User: The target is a DUF6985 domain-containing protein from Bacillales, possibly just one domain of it.

Target sequence: MIENITETEYGMEGTTYCKLFDKQLRVWIADGADLEYGLFCVEALNLLNDKLIDEICQAAIAYCEDFCDDVGQEPPKIEKTSDILNYIDPTGLIIDKPKDRHKPVIHLEGNCDWELEHGIEIIIRGSQLLYLSSFNGMGAWDEPETYKDSYNYAHQVI

Starting binder sequence: MKINSLMRVYHVRAIKPAAREVLAERGLEDLGERGVADTAYSVVLRLEALDDIEDPPATVRRYAEEYVDEVARRR

The two are predicted to dock like this:
Amino acid sequence: MIENITETEYGMEGTTYCKLFDKQLRVWIADGADLEYGLFCVEALNLLNDKLIDEICQAAIAYCEDFCDDVGQEPPKIEKTSDILNYIDPTGLIIDKPKDRHKPVIHLEGNCDWELEHGIEIIIRGSQLLYLSSFNGMGAWDEPETYKDSYNYAHQVI
Amino acid sequence: MKINSLMRVYHVRAIKPAAREVLAERGLEDLGERGVADTAYSVVLRLEALDDIEDPPATVRRYAEEYVDEVARRR
């Protein structure tokens, strides 16, 4: 469900509930994507399975530990992997024009407690975590080479 | 024009071509896609501070050049 839909010069905007973080997110649906595709992506967001959630959490921990070590900062305390989610505050869900409408995209931007300037960006396409790192303005439909970044923690957890 | 800060992915992606062009002109292509993203993001942050942008392409270009010139000085 996407609520409060308004048309803008950049596409459509609205809000949706995100189960993983138990909050409302702003949603942007770009020109070339439509409301039907947007609803498909929101459904995928709220049907994330435990394996993929664990991959997100492990990548986020890797990002957090690497950043905190680099700047000499103490990381937030966690007792279990999923506790890292308590230190992430997503703000927006981005739905760009799909290259394959049969694959949903979960593209999040937002804040995290350990990197206040750039925050966090997460991209999932289909059932694959493609990107998790500081905000970089990545595309959810970019060529595979784009995600081969040494700062992309999605691949370091494998 | 006023930039909506909650749409950073959209604006950064729109600015990346200009950022890439400026980096190429300064011989800084070796900074890769991370360099392009950093340049574009610096421009978005400056644009967010403005109430009105009268000539967006020219302002984007100038801000990208200022950032890239500073990067070049640090090498």

Reply: Every structure and binding effect discussed here is a computational prediction, not a measurement.

User: Does Y10R make this a better or a worse binder?

Reply: Neither; predicted binding stays comparable. The binder's Y10, in helix 1, rests against the target's Y10 and W28. Arginine keeps that packing and adds a salt bridge to target E13, without evident benefit. The starting design remains the parent sequence.

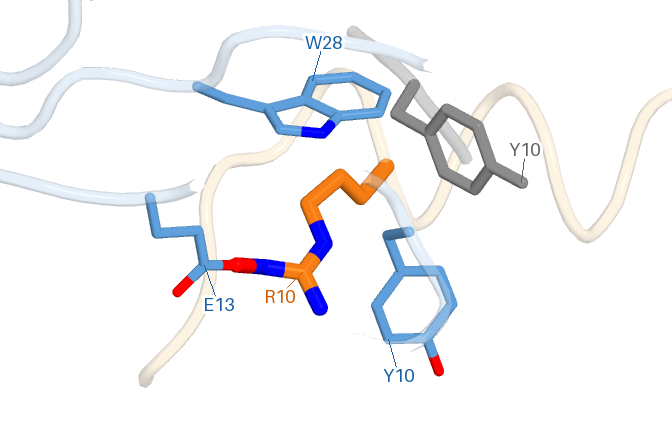
Y10R beside target Y10, E13 and W28, with the old side chain gray, the new one orange and target residues blue. Dashes in these pictures mark polar contacts in a single prediction; the description keeps to bonds found in a majority of the models.

User: Does R13H leave the target bound more firmly than the parent sequence does?

Reply: No, less firmly, according to the prediction. The binder's R13, also in helix 1, forms a salt bridge with target D96. The variant has no reliable pose, but histidine is shorter and mostly uncharged, so it probably cannot sustain that pairing.

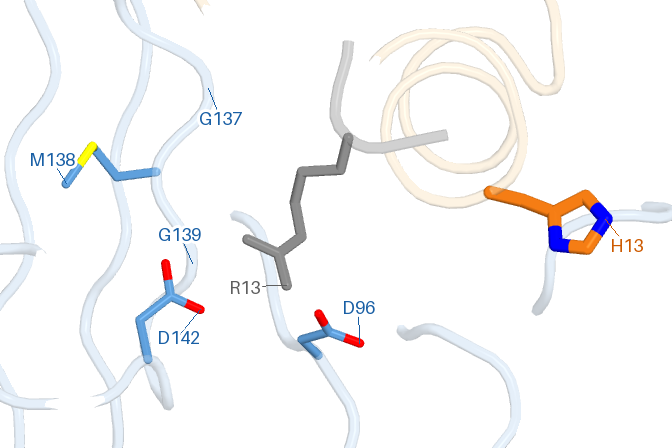
R13H overlaid on the parent pose, near target D96 and M138.

User: Is R13L bad news for binding?

Reply: Yes, very bad news in the model. No dependable pose emerges, and leucine has no charge to offer target D96. Both replacements suggest that this position needs a long, positive side chain, so R13 stays.

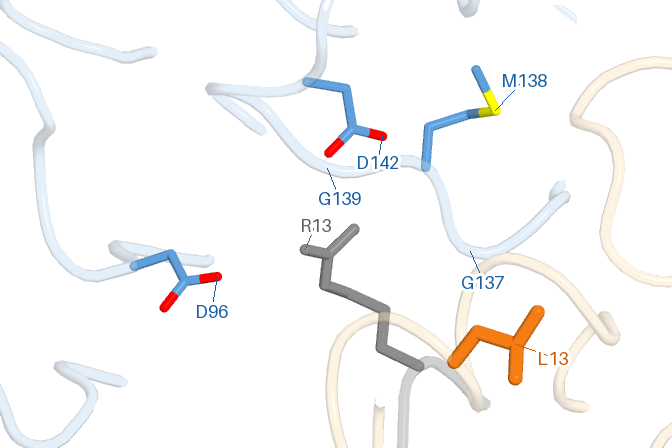
R13L overlaid on the parent pose, near target D96 and M138.

User: Claim: the variant with both R34H and A37G binds about as well as the parent sequence. True or false?

Reply: False; it is predicted to bind far worse. In the binder's helix 2, R34 lies against target Y151 and A37 against target N136. The variant's placement is uncertain. Histidine shortens the reach and glycine can destabilize a helix, but neither can be blamed individually.

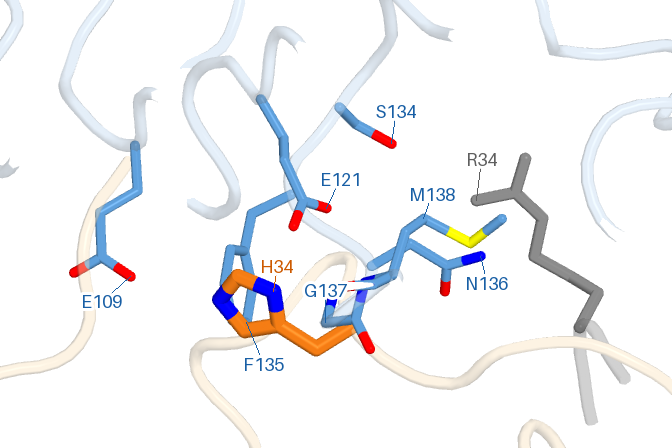
R34H overlaid on the parent pose, with target F135, N136 and M138.

User: Would the R8M variant lose grip on the target?

Reply: Yes, its predicted grip loosens. The binder's R8, early in helix 1, packs against target F135. Methionine could supply similar greasy contact, yet the complex becomes uncertain, hinting that arginine's charged, hydrogen-bonding tip also matters.

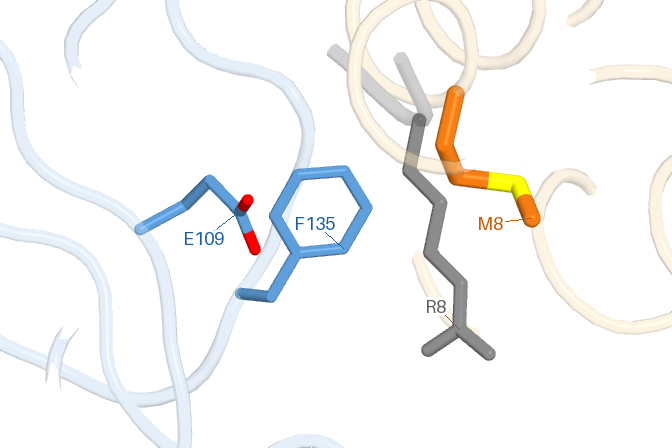
R8M with target E109 and F135.

User: Should I expect Y10F to leave binding intact, or change it?

Reply: Expect it to stay intact. Without the hydroxyl, the binder's ring still meets target Y10 but no longer W28. That hydroxyl seems dispensable, though removing it earns no place in the parent sequence.

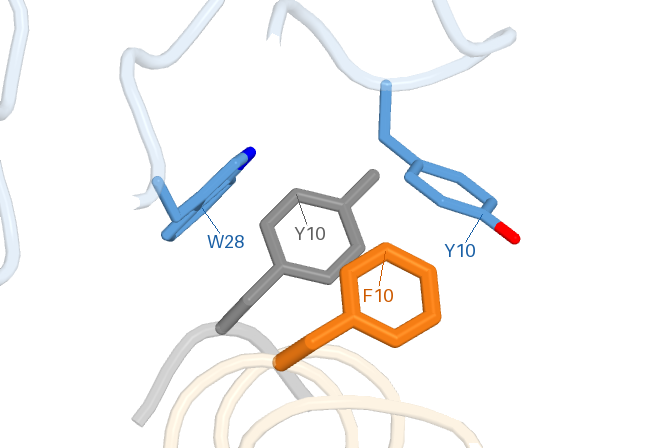
Y10F with target Y10 and W28.

User: Is the binder better or worse with R34Y?

Reply: Neither; the prediction is comparable. Tyrosine keeps arginine's contact with target Y151 and also lies against N136 and D149. The broader contact brings no clear gain in this pose, so the binder keeps R34.

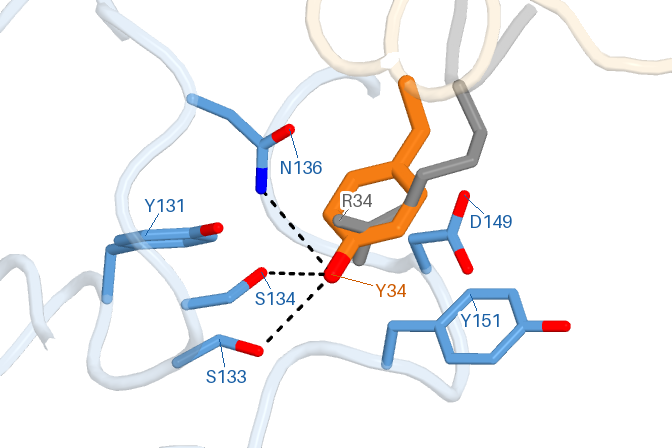
R34Y with target N136, D149 and Y151.

User: Is the target held more firmly with Y41H?

Reply: No, just as firmly in the model. The binder's Y41, in helix 2, hydrogen-bonds to the backbone of target E117 and packs against H118 and F135. Histidine, another polar ring, reproduces all of this, which likely explains the tie. The parent sequence is unchanged.

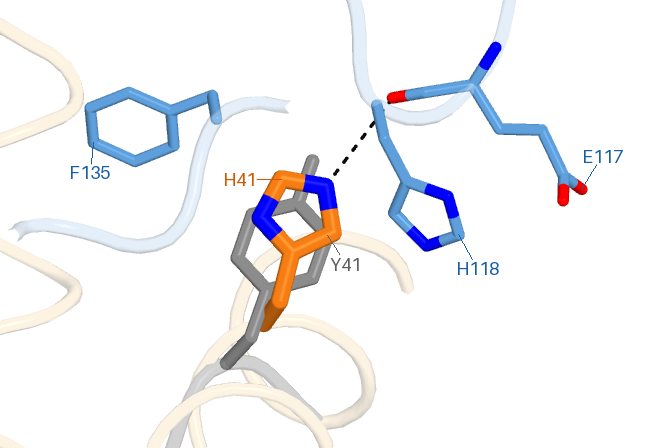
Y41H with target E117, H118 and F135.

User: Does M1H spell bad news for binding?

Reply: Yes, predicted binding is far worse, with no trustworthy pose. M1 sits in the binder's opening loop and has no stable contact with the target, so the contacts do not explain this result.

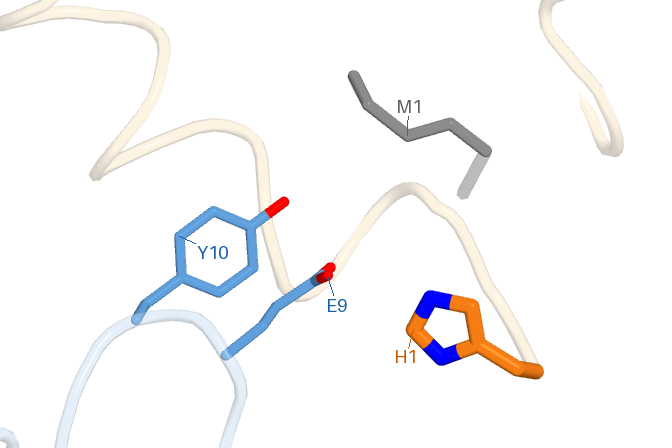
M1H overlaid on the parent pose, near target E9 and Y10.

User: True or false: R8P and the parent sequence bind about equally?

Reply: False; the variant is predicted to bind far worse and cannot be placed reliably. Proline removes the long side chain that lies on target F135. It also lacks a backbone NH and restricts the chain, which may explain why it costs more than methionine.

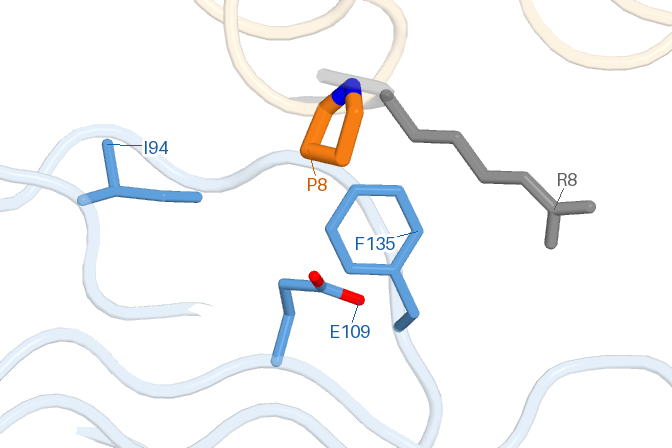
R8P with target I94, E109 and F135.

User: Would Y41R loosen the binder's grip?

Reply: Yes, the modelled grip loosens, and the pose is uncertain. Tyrosine and histidine both fit against target H118 and F135 while bonding to the E117 backbone. A long, flexible, charged side chain may suit that spot poorly.

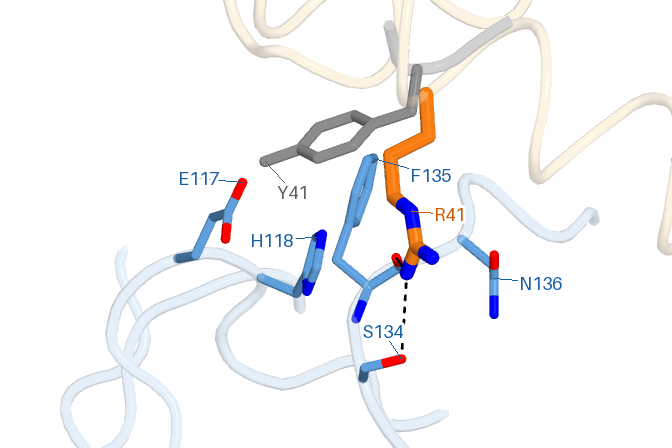
Y41R with target E117, H118 and F135.

User: Does K16I leave binding intact, or change it?

Reply: It changes predicted binding greatly, for the worse. The binder's K16, in helix 1, hydrogen-bonds to the backbone of target G137. Isoleucine's side chain cannot do that, a plausible reason why no convincing pose appears.

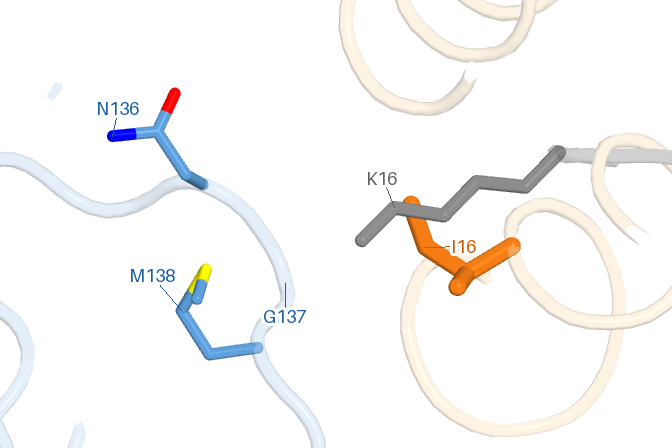
K16I with target N136, G137 and M138.

User: Does L6M give a better or a worse binder?

Reply: Neither; it is predicted to be comparable. L6, in the binder's opening loop, only grazes target R26, and methionine merely brushes R26 and E13. The binder's M7 gains contact with target I94, to no evident effect. The starting design is still the parent sequence.

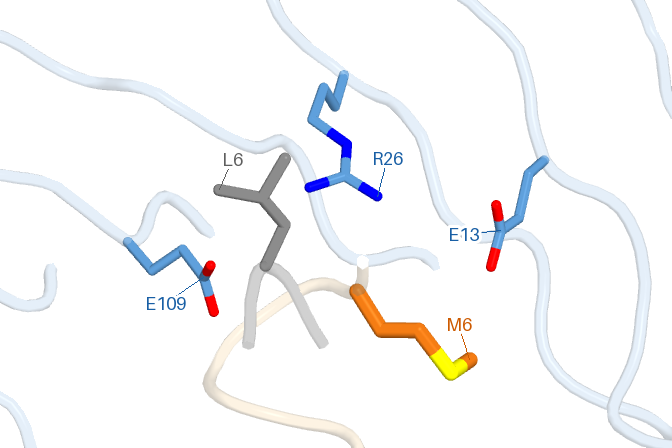
L6M with target E13, R26 and E109.

User: Do Y10V and Y41S together hold the target more firmly?

Reply: Yes, far more firmly in the prediction, and this becomes the parent sequence. The binder's V10 still packs against target Y10 and W28. Its S41 keeps target F135 but trades E117 and H118 for packing and a hydrogen bond with N136.

The pose also shifts: binder M7 meets target V27, binder R13 meets target W28, and binder R34 moves from target Y151 to M138. Smaller side chains may let the helices settle differently, but neither substitution can be credited alone.

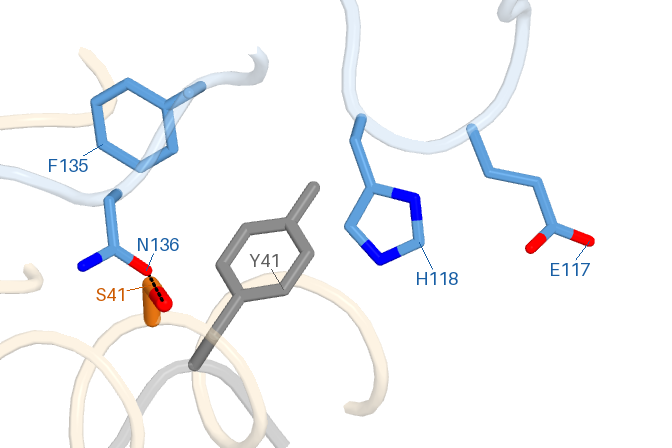
Y41S with target E117, H118, F135 and N136.

User: Is V9N bad news for this binder?

Reply: Yes, predicted binding falls steeply. The binder's V9, in helix 1, sits against target W28 and I94, with its backbone hydrogen-bonded to E109. The variant has no reliable pose; a polar amide is probably unwelcome on that hydrophobic patch.

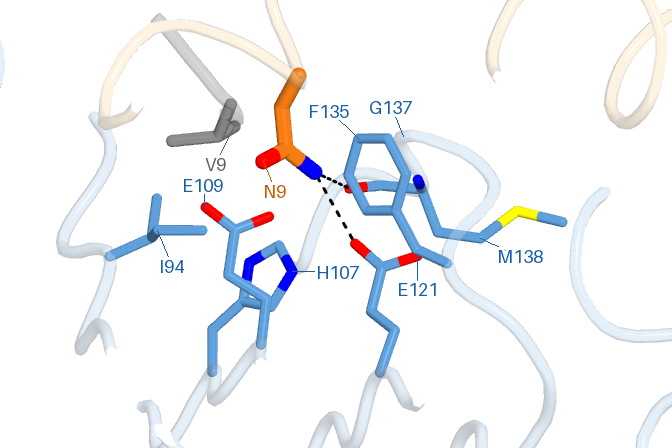
V9N with target I94, E109 and F135.

User: Claim: V9A and the parent sequence bind about equally. True or false?

Reply: False; the variant is predicted to bind better and is carried forward. Alanine keeps the contacts with target W28, I94 and E109. Binder M7 exchanges target V27 for I94, and binder V44 and L45 reach target F135, although binder S41 loses its hydrogen bond to target N136. Alanine is small, nonpolar and favors helices, so it may permit a snugger fit.

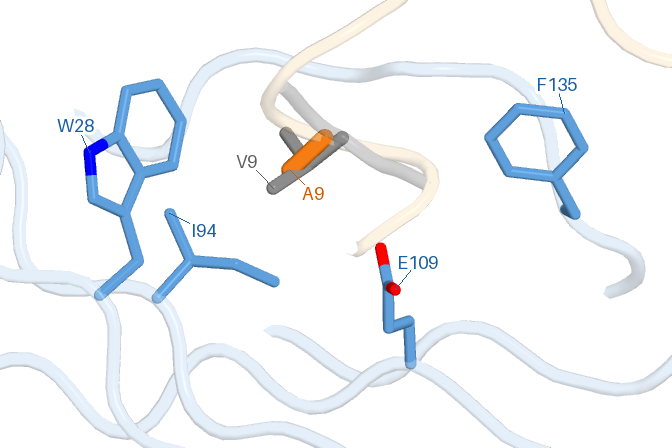
V9A with target W28, I94, E109 and F135.

User: Would the binder lose grip with M7F?

Reply: Yes, its grip is predicted to loosen, so M7 stays. This loop residue nestles among target R26, W28, G92, I94 and E109. Phenylalanine adds target E13 and V27 but loses I94, suggesting that a rigid ring fits less well than a flexible chain.

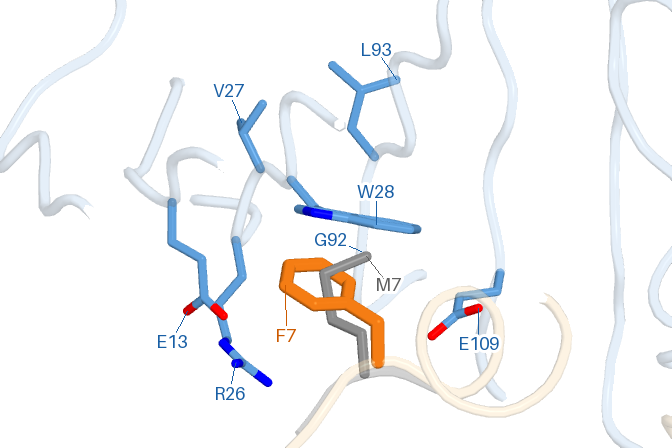
M7F with target E13, R26, V27, W28, G92 and E109.

User: Should I expect L6V to preserve binding, or change it?

Reply: Expect it to be preserved. Leucine now rests on target Y10, and so does valine. Binder S41 regains its hydrogen bond to target N136, while binder V44 and L45 leave target F135. With no net gain, L6 stays.

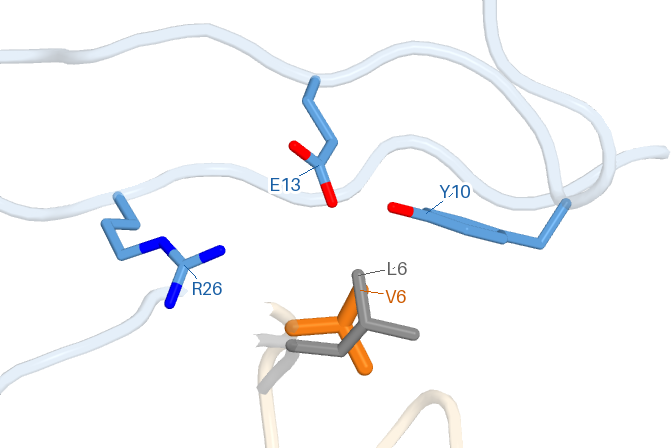
L6V with target Y10, E13 and R26.

User: On the current parent sequence, does R34Y make a better or a worse binder?

Reply: A better one by prediction, and it is kept. In this pose the binder's R34 packs on target M138 and D149 and forms a salt bridge with D149. Tyrosine retains the packing and replaces the bridge with a hydrogen bond. Binder S41 again bonds to target N136, while binder D38 stops doing so. The same substitution was neutral earlier, so the shifted pose may be what makes the ring useful.

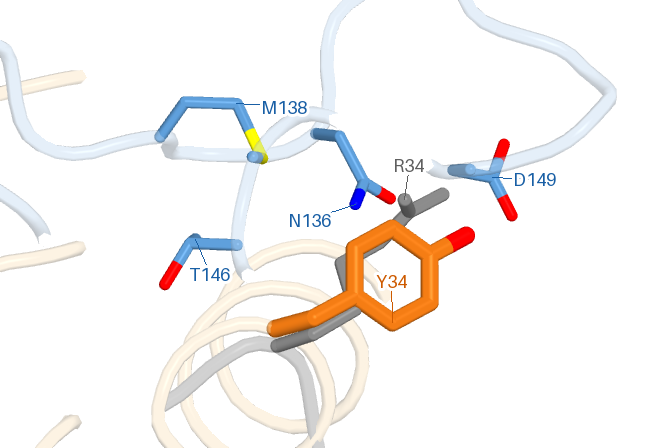
R34Y with target N136, M138, T146 and D149.

User: Which design is best overall, and what does this target want?

Reply: The best carries V9A, Y10V, R34Y and Y41S. It is predicted to bind far better than the start, with a confidently modelled interface.

Final sequence: MKINSLMRAVHVRAIKPAAREVLAERGLEDLGEYGVADTASSVVLRLEALDDIEDPPATVRRYAEEYVDEVARRR

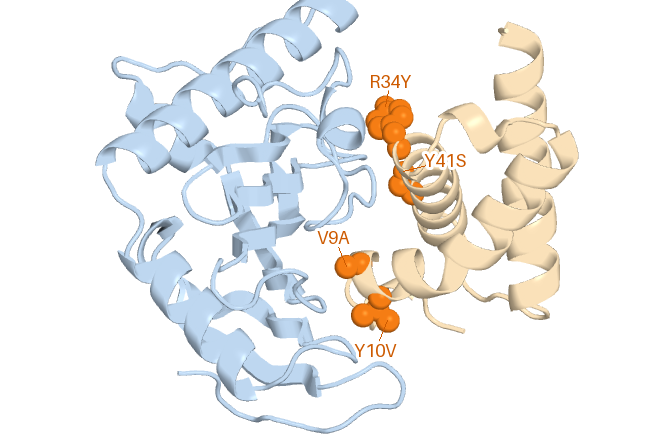
The final complex, with the target pale blue, the binder pale orange and side chains that differ from the start as orange spheres.

Around the target's W28 and I94, the predictions favor a flexible methionine at binder position 7 and a small nonpolar residue at 9. They also favor long, positive side chains along helix 1. Binder R8 lies on target F135 and, in the final design, hydrogen-bonds to the E117 and H118 backbones. Binder R13 pairs with target D96, and binder K16 reaches the backbone of target G137.

In helix 2, they favor serine at 41 beside target F135 and N136, together with valine at 10 in helix 1. In the resulting pose, tyrosine at 34 suits target M138 and D149, while binder V44 and L45 cover target F135. Binder positions 6 and 10 tolerate some variety.

The predictions disfavor replacing the binder's R8, R13 or K16 with the uncharged residues tried, as well as phenylalanine at 7, asparagine at 9, arginine at 41, R34H combined with A37G, and the unexplained M1H. Extra contacts alone do not ensure better predicted binding.